User: A tyrosine on a target helix sits where all three CDR loops of my nanobody converge. The target is a homing endonuclease from Tequatrovirus, possibly just one domain of it.

Target sequence: MKKYFTIYKTEILNLKTGIKKYYYGRHITNNINDSYVGSGNYIERVKVSNDHILSKTVLEVFDNYDKMVQAEILYIMAGKLKYGKNCVNLSYGGGG

Starting nanobody: QVQLVESGGGLVQTGDSLRLSCAASGRTSILLSMGWFRQAPGKERELVAAISILSGSTYYADFAKGRFTISRDNAKNMLYLRMSSLKPEDTAVYYCAAGLFYTYSSREEDYDYWGQGTQVTVSS

In silico complex, binder last:
């Protein structure tokens, strides 16, 4: 069964304010089109909110775990650089 | 701050090949994507090809598949576009672009830095 070592972006649209927020993460999956949108405190809160729409985009696929983990760190850094407080990641990733 | 400078454009004939180059300088370590766009007179700027800095994965517009090859030299911070079997409809200004993120469907708004462009003219 083929594993995909993916980096994704989840866009979180607040329907009341029109503000978008962004979450970057890693996801190992055998289905690149699955419904996974992330985890963590912010994602778990907004997933159940009628006032938010979440959409995931797979950004890259790597051929091994270590490359994926290093990429996650760089993508979260890029997200915080571009979006500031609207990048909702609490850490820079990389942890196991 | 990132600077991109294209070179290699010019006048060629139908069927010719041409290689465009793009030199990247400045704070290039923040870049995860580079690509080539083109704009013909009276048309919107369109993606030609994109490449991921991390994985080396590439994406090509339909018109470019089989004729154009995007590549880069990380050590020199150079991006290339090799164009073969050129046609008059390939006549355009070609732009080097770079961004903080790579995506499979590279859109113009996904790129944060742009070169000034280089003219490619393909005569019949």
């Amino acid at each position: 069964m083929k594993k995909y070592f993916t980096i994704y972006k989840t866009e979180i649209l607040n329907l009341k304010t029109g503000i978008k927020k962004y979450y970057y993460g890693r996801h190992i999956t055998n289905n690149i089109n699955d419904s996974y949108v992330g985890s963590g405190n912010y994602i778990e809160r907004v997933k159940v909110s009628n006032d938010h729409i979440l959409s995931k985009t797979v950004l890259e696929v790597f051929d091994n775990y270590d490359k994926m983990v290093q990429a996650e760190i760089l993508y979260i850094m890029a997200g915080k650089l571009k979006y500031g407080k609207n990048c909702v990641n609490l850490s820079y990733g990389g942890g196991g | 701050q990132v600077q991109l400078v294209e070179s290699g454009g010019g006048l060629v004939q139908t069927g010719d090949s041409l290689r465009l180059s793009c030199a990247a300088s400045g704070r290039t370590s923040i870049l995860l994507s580079m690509g080539w766009f083109r704009q013909a007179p009276g048309k919107e700027r369109e993606l030609v090809a994109a490449i991921s800095i991390l994985s080396g994965s590439t994406y090509y517009a339909d018109f470019a598949k089989g004729r154009f090859t995007i590549s880069r030299d990380n050590a020199k911070n150079m991006l290339y576009l090799r164009m073969s079997s050129l046609k008059p409809e390939d006549t355009a200004v070609y732009y080097c672009a770079a961004g903080l993120f790579y995506t499979y469907s590279s859109r113009e708004e996904d790129y944060d830095y742009w070169g000034q462009g280089t003219q490619v003219t393909v005569s019949s």

How do they fit together?

Reply: Every structure and outcome here is a computed prediction, with no experimental test behind it. Numbering is sequential along each chain, with no antibody scheme.

That tyrosine is target Y75. It belongs to a helical face with A71, L74, A78, L81 and K82, beside a strand running from L59 to F62. The nanobody meets this site with I30 and L32 in CDR1, S52, L54 and S55 in CDR2, and L100, F101, Y102 and D112 in CDR3. Mutations are always in the nanobody, and each variant is compared with the parent sequence, the best design so far.

User: What does S55G/F101Y do?

Reply: It underperforms badly in silico, with no reliable binding pose. In the parent, S55 hydrogen-bonds to target E60 and rests against F62, while F101 nestles among target Y24, Y75, A78, G79, K82 and Y83. Glycine removes the bonding side chain, and tyrosine adds a hydroxyl that may be hard to accommodate. Either could be responsible.

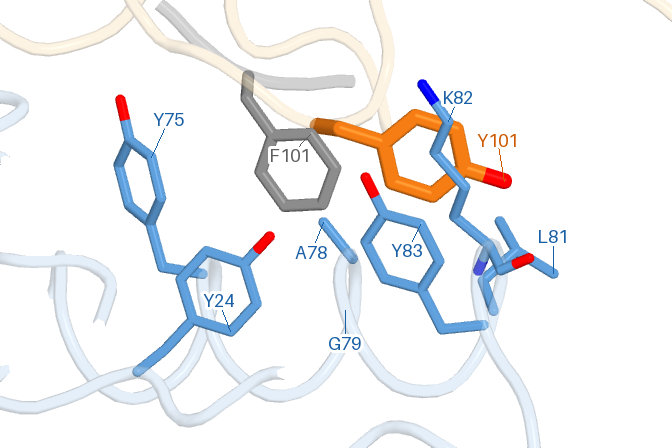
F101Y overlaid on the parent pose near target Y24, Y75 and Y83, with the old side chain gray, the new one orange and target residues blue. Throughout, dashed lines are the polar contacts of just the one model drawn; the text follows the consensus of the predictions, so the two can differ.

User: And L32E/S52H?

Reply: This variant falls far below the parent, and its placement is uncertain. L32 normally lies against target L74 and Y75, a greasy surface that probably suits a charged glutamate poorly. Histidine may also be too bulky to reproduce the hydrogen bond from S52 to target E60.

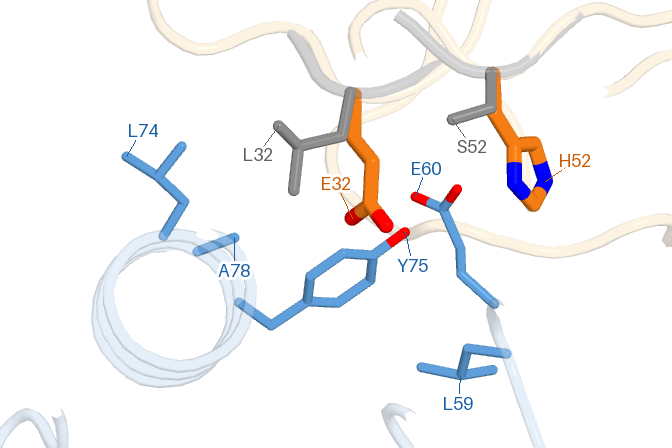
L32E/S52H overlaid on the parent pose beside target E60, L74 and Y75.

User: How does F101A/D112E fare?

Reply: It underperforms by a wide margin, and no convincing complex emerges. Alanine gives up the ring of F101. Glutamate keeps the charge with which D112 forms a salt bridge to target K82, but its extra length may misalign the pair. The two effects cannot be separated here.

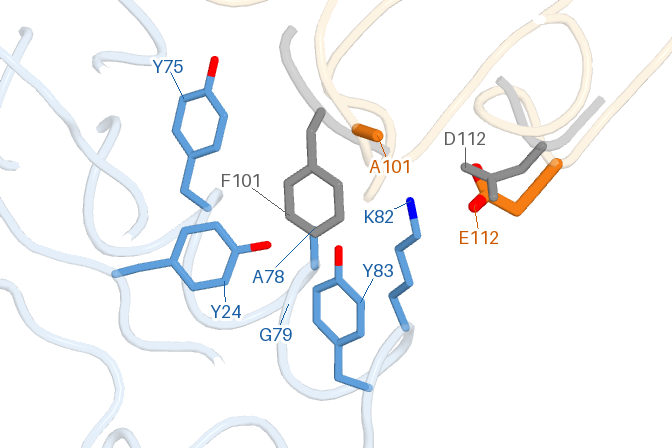
F101A/D112E with target Y24, Y75, K82 and Y83.

User: What about I30L/L100I?

Reply: The result is much worse, without a dependable pose. I30 touches target L81, and L100 touches both L81 and K82. Each mutation preserves size and hydrophobicity while moving a branch point, so side-chain shape may matter at this end of the helix.

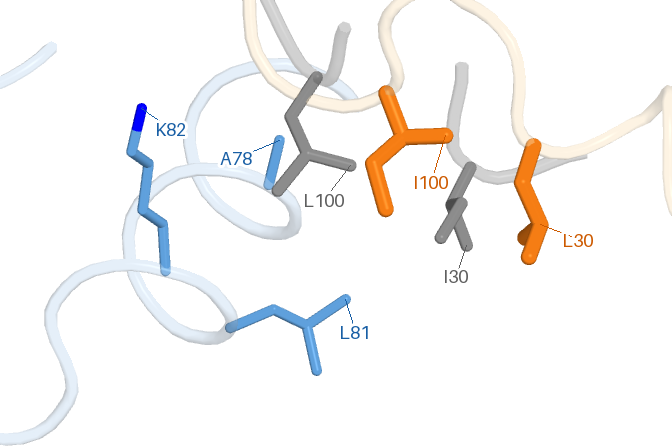
I30L/L100I next to target A78, L81 and K82.

User: What happens with L32H/S52D?

Reply: It heavily underperforms the parent and has no well-defined pose. Histidine brings a polar ring to the patch formed by target L74 and Y75. Aspartate puts a negative charge where serine bonds to target E60, which plausibly causes repulsion.

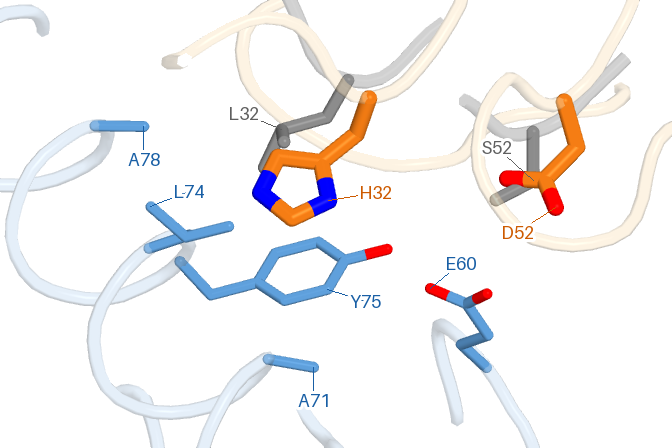
L32H/S52D near target E60, L74 and Y75.

User: And L100V/D112K?

Reply: Predicted performance drops sharply, and the docking becomes unreliable. Valine has less reach than L100 toward target L81 and K82, and lysine replaces the salt-bridge partner of K82 with a like charge. Both mutations affect the same target lysine, so either may contribute.

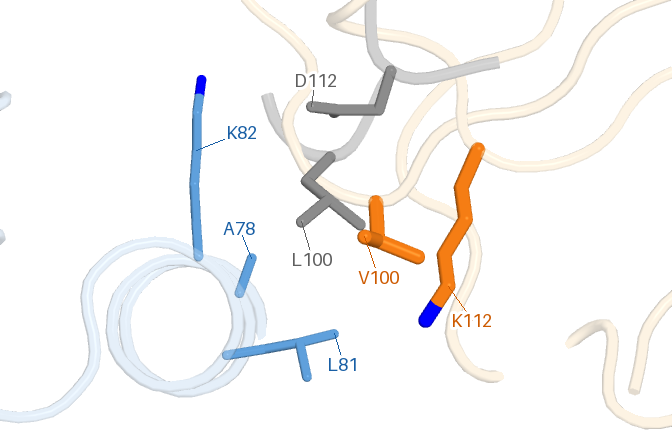
L100V/D112K beside target L81 and K82.

User: How about L32F/S55H?

Reply: This pair underperforms severely, leaving no trustworthy pose. Phenylalanine keeps position 32 hydrophobic but may crowd target L74 and Y75. Histidine puts a rigid ring where the small S55 meets target E60 and F62, and may not bond at the same angle.

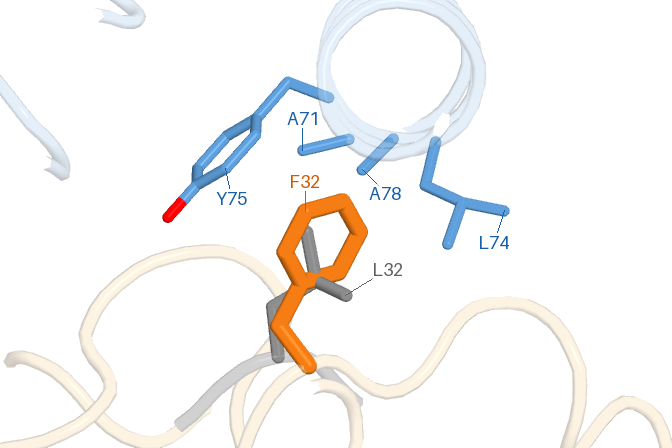
L32F against target A71, L74, Y75 and A78.

User: What does L54I do?

Reply: It performs about level with the parent and is not kept. Isoleucine contacts target F62, A71, L74 and Y75, just as leucine does. This hydrophobic patch between strand and helix seems to accept either branching pattern.

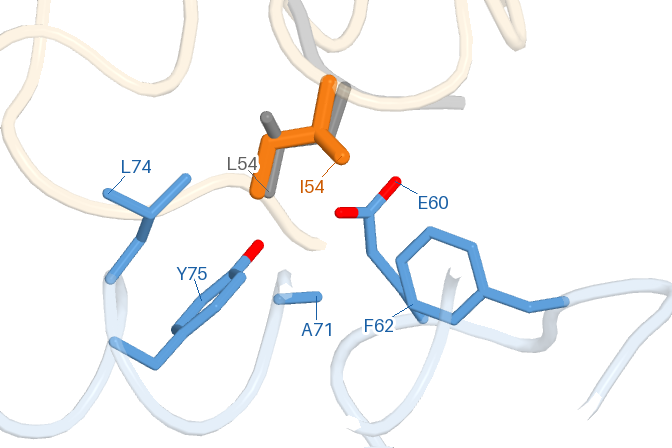
L54I among target F62, A71, L74 and Y75.

User: And L32I/T103E?

Reply: The variant ranks far behind the parent, with its position on the target unresolved. Isoleucine reshapes the contact with target L74 and Y75. T103 only grazes target L59, but a glutamate there brings negative charge toward the strand carrying E60. Either shape or charge could explain the loss.

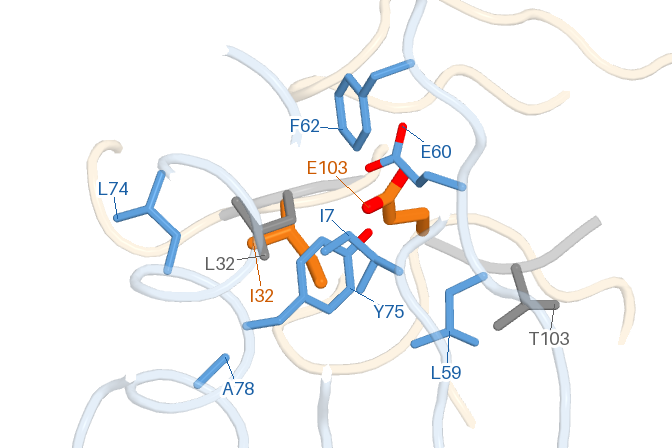
L32I/T103E overlaid on the parent pose near target L59, E60, L74 and Y75.

User: What about S55Q?

Reply: It outperforms in silico and becomes the parent sequence. Like serine, glutamine hydrogen-bonds to target E60 and lies against F62, but it also bonds to the backbone of V61. Its longer reach and amide tip probably account for the gain, which comes even though nanobody L54 loses contact with target Y75.

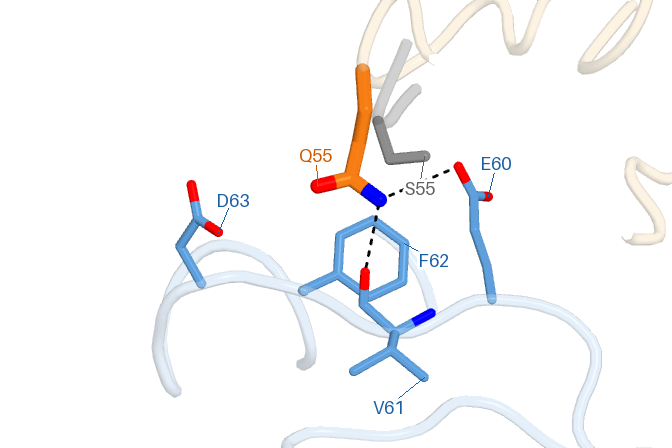
S55Q alongside target E60, V61 and F62.

User: How does L54S/F101L compare?

Reply: It greatly underperforms the new parent, and no pose can be trusted. Serine withdraws the hydrophobic bulk that L54 sets against target F62, A71 and L74. Leucine replaces the flat ring of F101 near target Y24 and Y83 with a branched chain. Neither mutation is isolated.

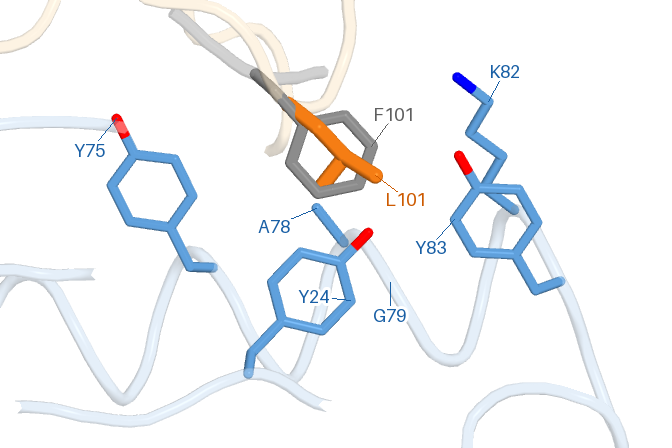
F101L among target Y24, Y75, K82 and Y83.

User: And L32A/Q55F?

Reply: It does much worse, with no credible docking. Alanine is probably too short to cover target L74 and Y75. Phenylalanine might still lie against target F62, but its side chain cannot make the hydrogen bonds that Q55 offers to E60 and the V61 backbone.

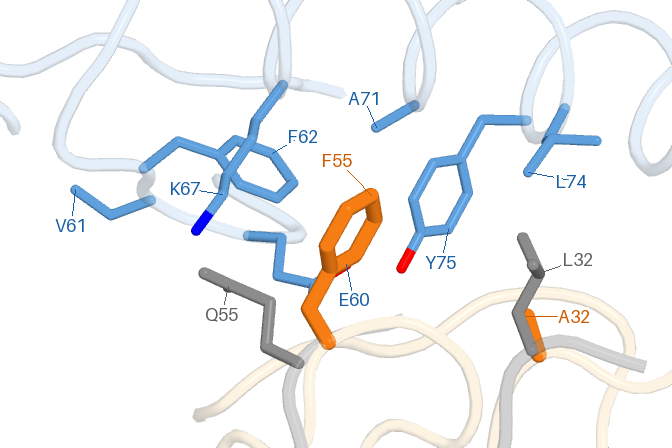
L32A/Q55F near target E60, V61, F62, L74 and Y75.

User: What happens with Y104R/D112I?

Reply: The parent outperforms it by a long way. Y104, in CDR3, rests on target E60 and V61 and hydrogen-bonds to the V61 backbone, whereas arginine merely brushes the target's I32, V58 and L59. Isoleucine at 112 loses the salt bridge to target K82 and finds no lasting contact. Weakening both sides of the site together may explain the drop.

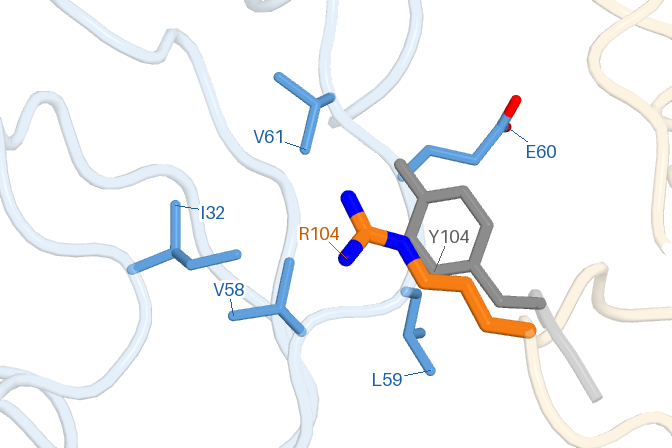
Y104R near target I32, V58, L59, E60 and V61.

User: How about I30V/Y102W?

Reply: This variant outperforms the parent, and both mutations carry forward. Valine touches target L81 as isoleucine does. Tryptophan, like tyrosine, lies against target E60 while its backbone hydrogen-bonds to Y75. The larger ring may cover the surface better, but the unchanged contacts do not explain the gain or show which mutation provides it.

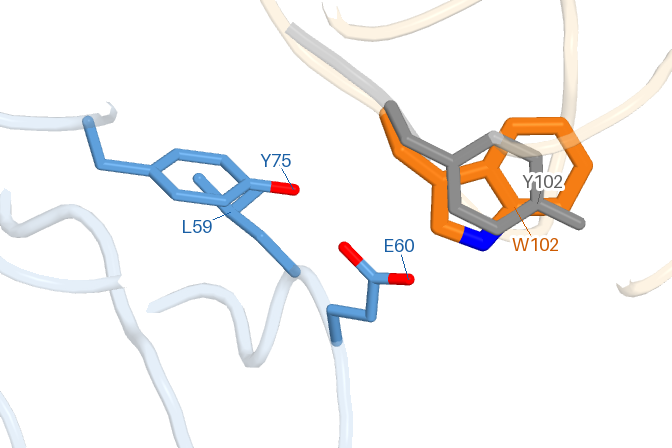
Y102W beside target L59, E60 and Y75.

User: And L32D/S52H?

Reply: It underperforms drastically, with no settled pose. Aspartate sets a short, charged side chain against target L74 and Y75, while histidine replaces the serine that bonds to target E60. This resembles L32E/S52H, though the shared histidine prevents blaming the acid alone.

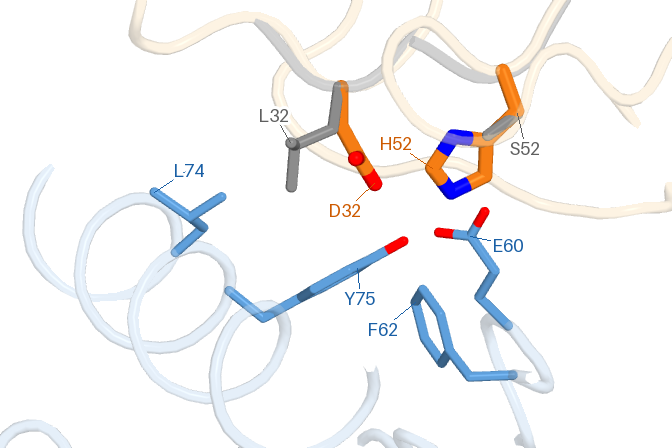
L32D/S52H overlaid on the parent pose near target E60, L74 and Y75.

User: What does F101V/Y104E do?

Reply: It outperforms in silico, so it becomes the parent sequence. Position 101 leaves the pocket around target Y24, Y75 and Y83, and valine contacts L59 instead. Y104 lies on target L59 and E60 and bonds to the V61 backbone in the previous parent, but glutamate makes no persistent contact.

Elsewhere, nanobody L100 gains target A78, and the backbone of nanobody E109 hydrogen-bonds to target K82. The bonds from Q55 to target E60 and from W102 to target Y75 disappear. CDR3 appears to settle differently, perhaps trading its old contacts for a better fit along the helix. Neither mutation can take the credit alone.

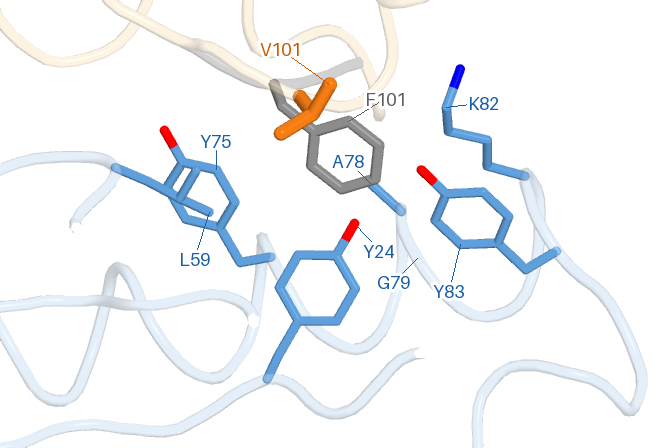
F101V with target Y24, L59, Y75 and Y83.

User: Which design is best overall?

Reply: I30V/S55Q/F101V/Y102W/Y104E, which far outperforms the starting nanobody in silico and has a confidently modelled interface.

Final sequence: QVQLVESGGGLVQTGDSLRLSCAASGRTSVLLSMGWFRQAPGKERELVAAISILQGSTYYADFAKGRFTISRDNAKNMLYLRMSSLKPEDTAVYYCAAGLVWTESSREEDYDYWGQGTQVTVSS

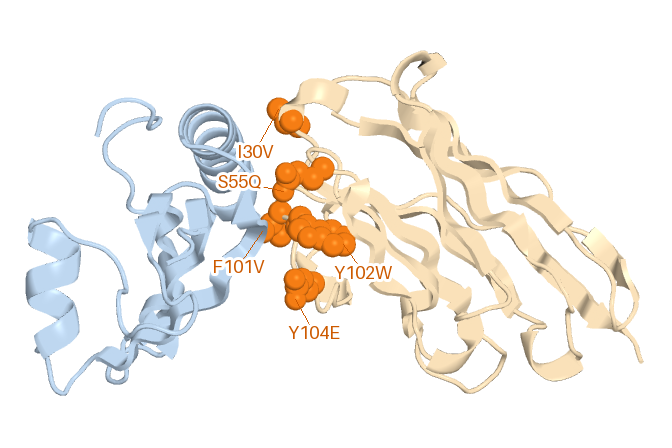
The final complex, with the target pale blue, the nanobody pale orange and side chains that differ from the start as orange spheres.

User: What does this target want from a binder?

Reply: The predictions favor hydrophobic cover along the helix. That means leucine at nanobody position 32 for target L74 and Y75, leucine or isoleucine at 54 for F62, A71 and L74, valine or isoleucine at 30 for L81, and leucine at 100 for A78, L81 and K82.

Along the target strand, they favor a small hydrogen-bonding serine at 52 for E60, glutamine at 55 to reach the V61 backbone, and an aromatic ring at 102 against E60. Aspartate at 112 balances the charge of target K82. The ring at 101 is dispensable in at least one setting, since valine against target L59 does well alongside E104, although variants with tyrosine, alanine or leucine at 101 all underperform.

The predictions argue against charged or polar groups on the hydrophobic patch, rings at 52 or 55, an acid facing E60, and losing the acid beside K82. Every variant that alters L32, S52, L100 or D112 underperforms badly. Each of those carries two mutations, however, so the evidence against any single substitution is tentative.